# Fitting a helical minibinder to a ChrR-like cupin domain

An arginine, long and positively charged, stood in a loop at the binding site of this target, a ChrR-like cupin domain-containing protein. Aspartates and a short helix lay nearby. All structures and binding outcomes here were computed, and none was measured experimentally.

Target sequence: MRKPELEFHLPDAPWTAPPAAGPGVEERVLAEDPERGCRTALVRWAPGTDTSDQGVARHDFWEEVYLVEGTLHDLTLNQTFTTGMYACRPPNMPHGPWTTETGVTMLVITYP

Starting binder sequence: GVEAHFRRKYEKGKITEEQLEEYISMYREREAVDKAADSLSAEELEELLEKFEEEGKRAKPSMKKAYNNFVNSLRALIREALR

The 83-residue binder met the target through helices 1, 2 and 4. Each design was made from the best so far, called the template, and compared with it. Mutated residues always belong to the binder.

## 1. E31T+D34N

In helix 2, E31 had no lasting contact, while D34 formed a salt bridge with target R58. With both mutations, the binder was predicted to hold the target far less firmly. N34 still hydrogen-bonded to R58, but binder Y27 lost its backbone hydrogen bonds to target S52 and G55, suggesting that the helix had shifted.

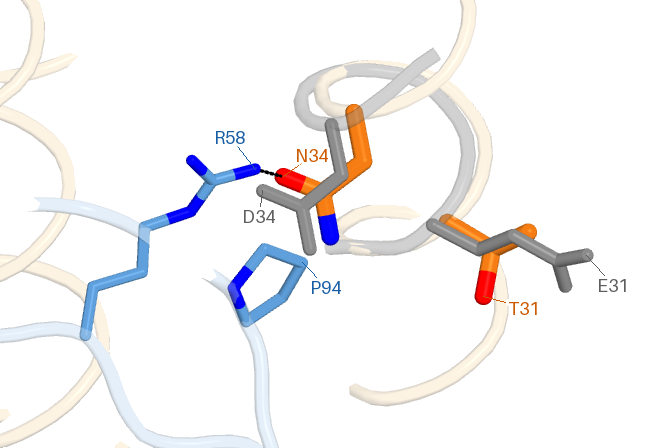
E31T+D34N near target R58 and P94, with old side chains gray, new ones orange and target residues blue. Dashes in these pictures mark polar contacts in a single prediction; the description keeps to bonds found in a majority of the models.

## 2. M26F+R30N

Also in helix 2, M26 made no steady contact, and R30 bonded to the backbone of target V56 while sitting near the positive R58. Predicted binding was stronger, and this design became the template. F26 grazed target G55, and N30 had no stable partner. Relief of charge repulsion may have helped, though the mutations were not tested separately.

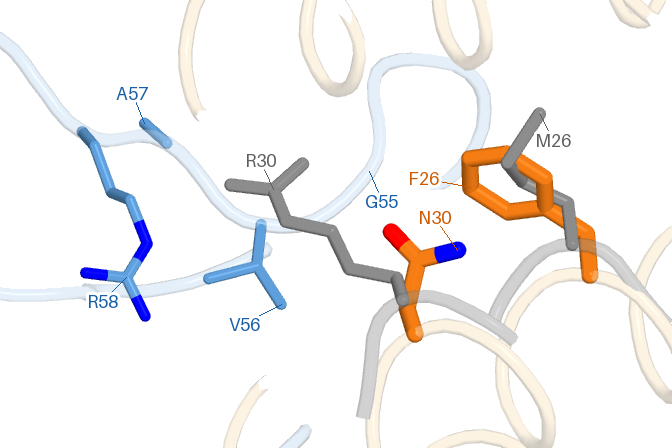
M26F+R30N beside target G55, V56, A57 and R58.

## 3. D34N+N69D+L77K

D34 paired with target R58; in helix 4, N69 bonded to the target's Q54 backbone and L77 lay against R58. The computed effect was strongly unfavorable, with no reliable bound arrangement. Removing a negative charge and adding a positive one around the arginine was a plausible cause.

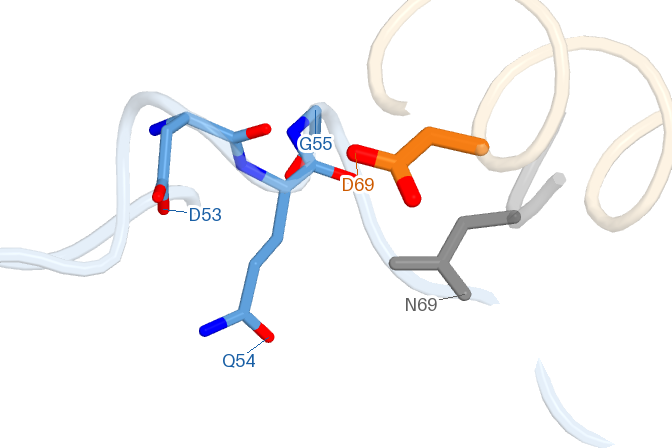
N69D laid onto the template's pose, with target D53, Q54 and G55.

## 4. E22D+D34N+S39R

Of these helix 2 residues, only D34 had a steady partner, target R58. Predicted engagement intensified, and all three mutations entered the template. N34 hydrogen-bonded to R58, D22 and R39 made no lasting contact, and binder K65 gained packing against target D53. The contacts did not clearly explain the gain, but D34N evidently had not been enough to doom designs 1 and 3.

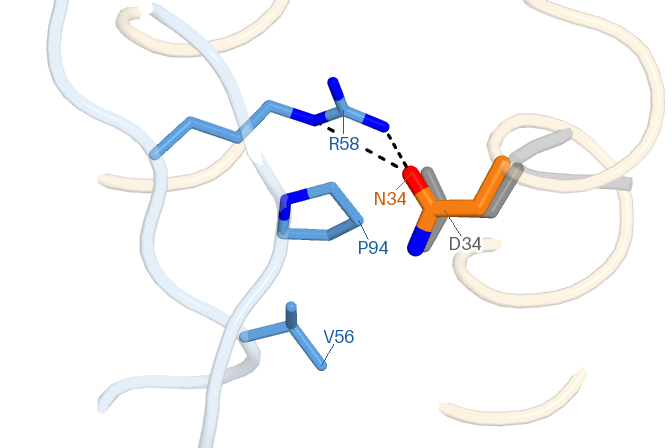
D34N with target V56, R58 and P94.

## 5. F26L+N34Q+A76E

F26 brushed target G55, N34 bonded to R58, and A76 in helix 4 lightly touched D60 and N92. Against the template, modelled binding was much weaker. Q34 kept the bond and L26 lost contact, while E76 pressed against target H59 and D60, where like charges probably repelled. Binder H5 and Y27 also lost hydrogen bonds.

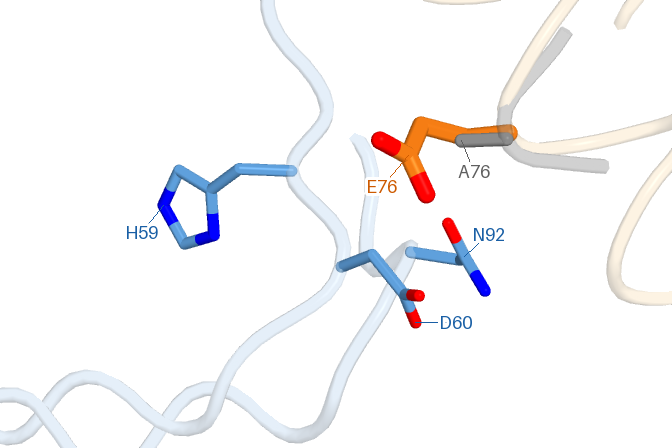
A76E with target H59, D60 and N92.

## 6. H5V+F6M

In helix 1, H5 hydrogen-bonded to target D50 and S52 and rested on L75, while F6 covered S52. The prediction placed this design far below the template, and no dependable pose emerged. Valine's side chain cannot hydrogen-bond and methionine lacks a flat ring, so either could have loosened this helix's grip.

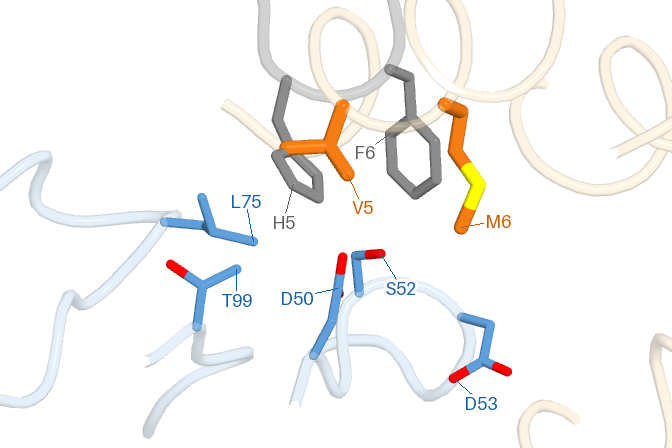
H5V+F6M with target D50, S52, D53, L75 and T99.

## 7. Y27L+S73Y+L77D

Y27 bonded to the target backbone at S52 and G55 and packed against G55, V56 and P97; S73 and L77 flanked R58 from helix 4. The mutated binder was expected to grip far less firmly, and its placement was uncertain. Tyrosine may have crowded R58, while aspartate removed a nonpolar surface beside it.

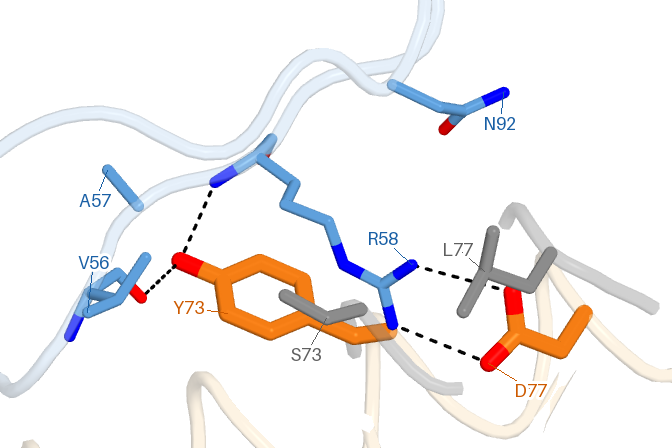
S73Y+L77D with target V56, A57, R58 and N92.

## 8. N30P+E80S

N30 rested on target V56 in this template, and E80 in helix 4 bonded to N92. Predicted binding fell far below the template's, without a trustworthy pose. Proline lacks the backbone NH that a helix needs and may have distorted helix 2; serine was also probably too short to reach N92.

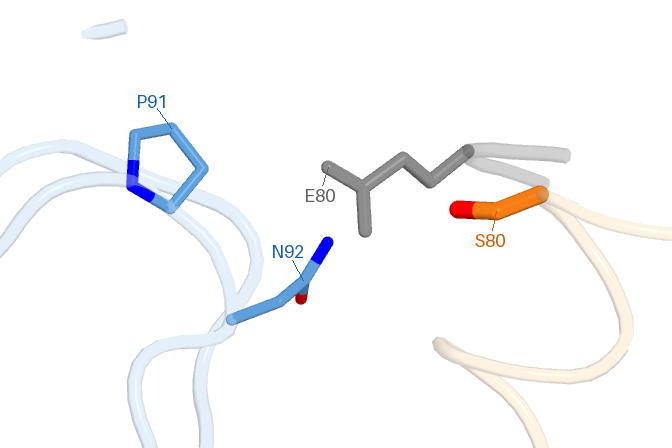
E80S laid onto the template's pose, with target P91 and N92.

## 9. Y27W+K35E+S73T

Y27 bonded to the target's S52 and G55 backbone, S73 touched R58, and K35 in helix 2 had no steady partner. The predicted effect was highly unfavorable. W27 kept the packing but not the hydrogen bonds, T73 still touched R58, and E35 stayed unpaired. Binder V2, K65 and A66 also lost contacts, suggesting that added bulk had displaced the binder.

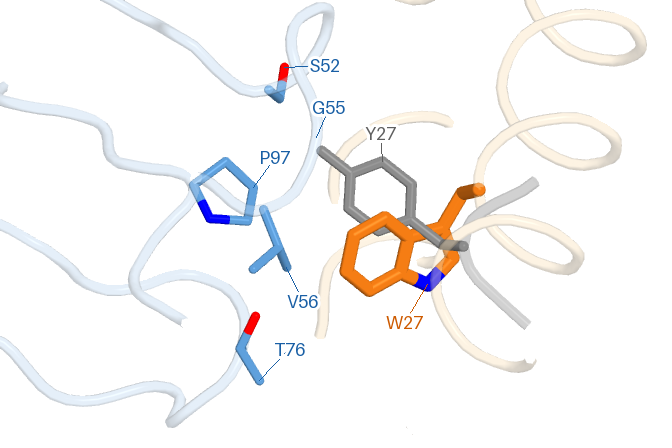
Y27W with target S52, G55, V56, T76 and P97.

## 10. H5W+A66H

H5 bonded to target D50 and S52, while A66 in helix 4 shared a backbone hydrogen bond with D53 and touched Q54. Modelled engagement faded sharply, leaving no convincing pose. Both replacements were larger, and tryptophan probably could not reproduce histidine's bonding geometry.

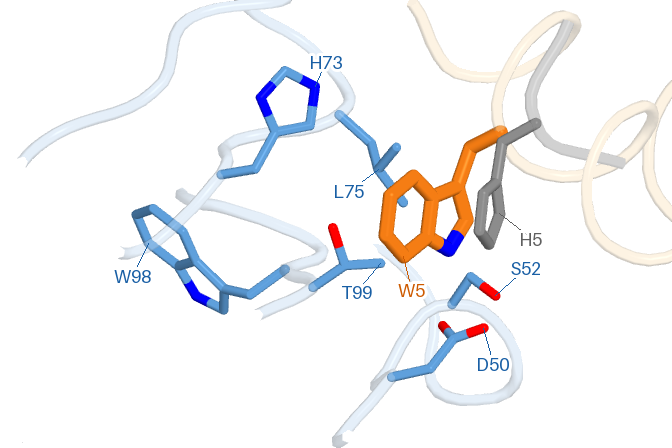
H5W laid onto the template's pose, with target D50, S52, H73, L75, W98 and T99.

## 11. Y27K+N34M

Y27 lay over target G55, V56 and P97 and bonded to the nearby backbone; N34 bonded to R58. Predicted binding was about equivalent, and the template was kept. K27 made no lasting contact, but M34 packed along R58, and binder N69 gained contacts with target Q54 and V56. These may have compensated, so the tyrosine was not indispensable.

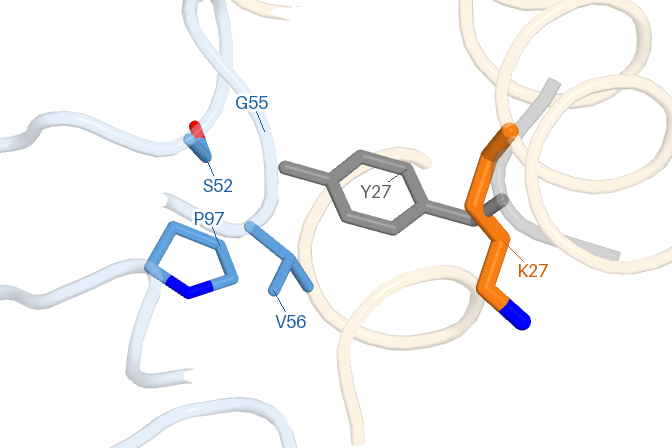
Y27K with target S52, G55, V56 and P97.

## 12. G1S+F26E+S73T

G1, at the binder's N-terminus, grazed target L75 and N78, F26 grazed G55, and S73 touched R58. The calculation put this design well below the template. S1 still brushed L75 and T73 stayed on R58, but E26 had no partner, and binder Y27 lost its hydrogen bonds. As in design 5, removing the phenylalanine may have unsettled its neighbor.

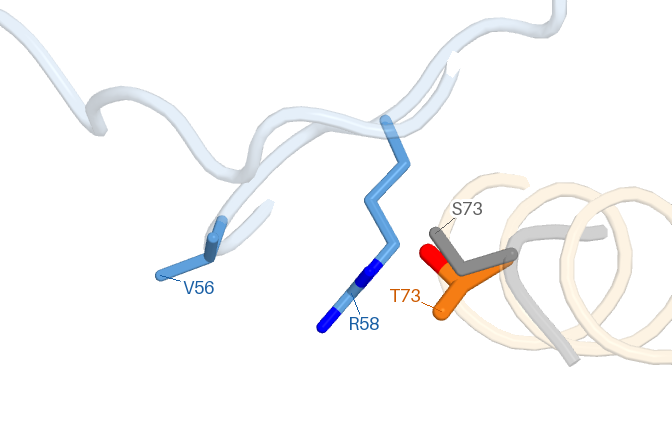
S73T with target V56 and R58.

## 13. Q19E+Y23L

In helix 2, Q19 had no regular contact and Y23 leaned on target D53. With these mutations, the predicted hold was much less firm. Neither new residue made steady contact. Leucine probably fell short of D53, and the added negative charge may have suited this acidic region poorly.

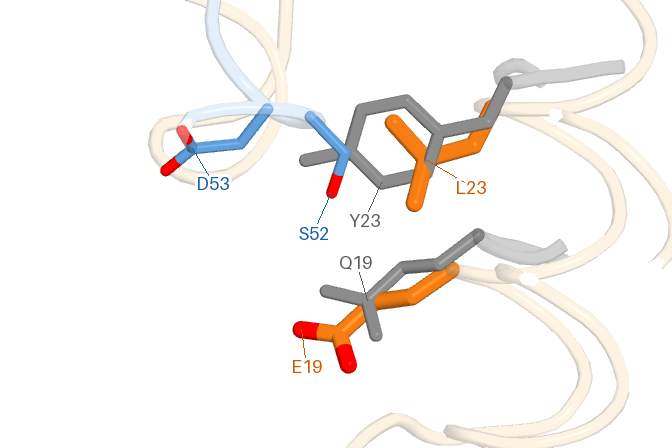
Q19E+Y23L near target S52 and D53.

## 14. G1A+K65L+A66R

G1 brushed target L75 and N78. In helix 4, K65 formed a salt bridge with D53, and A66 sat against Q54. Expected binding strength was far lower. A1 packed on N78, L65 touched only Q54, and R66 bonded to the S52 and D53 backbone. These contacts apparently did not offset losing the salt bridge and hydrogen bonds from binder V2 and H5.

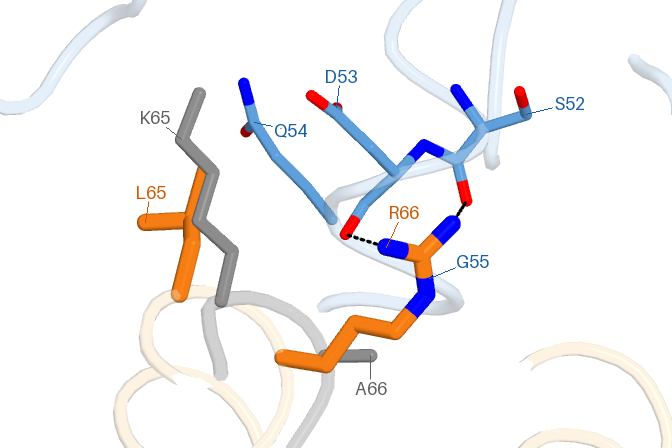
K65L+A66R with target S52, D53, Q54 and G55.

## 15. A37H+S73E+E80N

A37 in helix 2 grazed target R58, S73 packed against it, and E80 bonded to N92. The computed effect was unfavorable. H37 reached target P94, E73 bonded to the R58 backbone without forming a salt bridge, and N80 switched to D60. Binder K65 lost its packing on target D53, but the contacts offered no clear explanation.

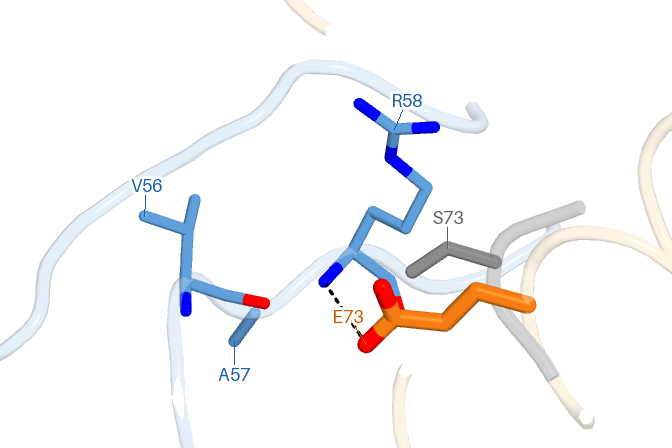
S73E with target V56, A57 and R58.

## 16. S62M+A66L+E80N

In helix 4, S62 skimmed target D53, A66 met D53 and Q54, and E80 bonded to N92. Predicted engagement remained roughly steady, so the template stayed. M62 lost contact, N80 only brushed N92, and L66 packed against D53 and Q54 without the backbone bond. That packing and a new bond from binder S73 to target R58 may have balanced the losses, which included binder Y23's contact with D53.

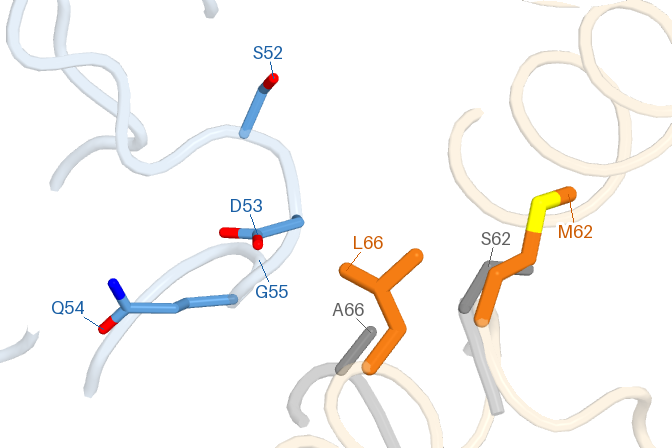
S62M+A66L with target S52, D53, Q54 and G55.

## 17. N34L+R83H

N34 bonded to target R58, and the binder's C-terminal R83 formed a salt bridge with D60. Modelled binding was much weaker than the template's. L34 only grazed R58 and H83 had no stable partner. Branched leucine may have fitted the arginine less well than flexible methionine had, and the lost salt bridge could also have mattered.

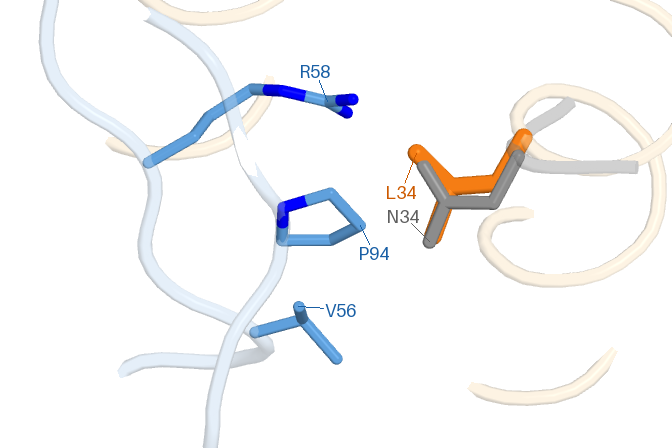
N34L with target V56, R58 and P94.

## The best design

Design 4 was the overall best, carrying E22D+M26F+R30N+D34N+S39R. It had a confidently modelled interface and was predicted to bind far better than the starting binder.

Final sequence: GVEAHFRRKYEKGKITEEQLEDYISFYRENEAVNKAADRLSAEELEELLEKFEEEGKRAKPSMKKAYNNFVNSLRALIREALR

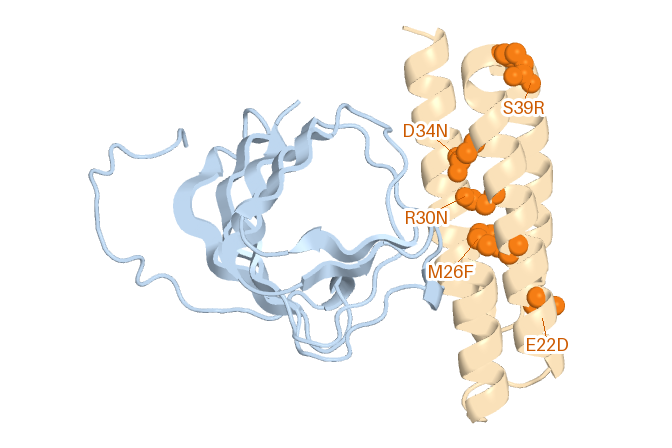
The final complex, with the target pale blue, the binder pale orange and side chains changed from the start as orange spheres.

## What the target wanted

Because mutations came in groups, the preferences at single positions were inferences. In helix 1, the predictions favored keeping histidine at binder position 5 for hydrogen bonds to target D50 and S52, with aromatic F6 beside it. They also favored retaining positive side chains opposite the target's aspartates: K65 at D53 and R83 at D60, alongside the untested K9 at D50 and R79 at D60.

In helix 2, they favored aromatic Y23, F26 and Y27 along the target's D53–V56 stretch, although Y27 could be replaced in one combination. Around target R58, uncharged binder residues did best: asparagine at 30, asparagine or possibly methionine at 34, small S73 and nonpolar L77. Positions 66 and 80 allowed some variation.

The predictions argued against like charges near target R58 or D60, proline within helix 2, and tryptophan at binder positions 5 or 27. They also discouraged trading established hydrogen bonds and salt bridges for extra contacts, which alone did not ensure stronger predicted binding.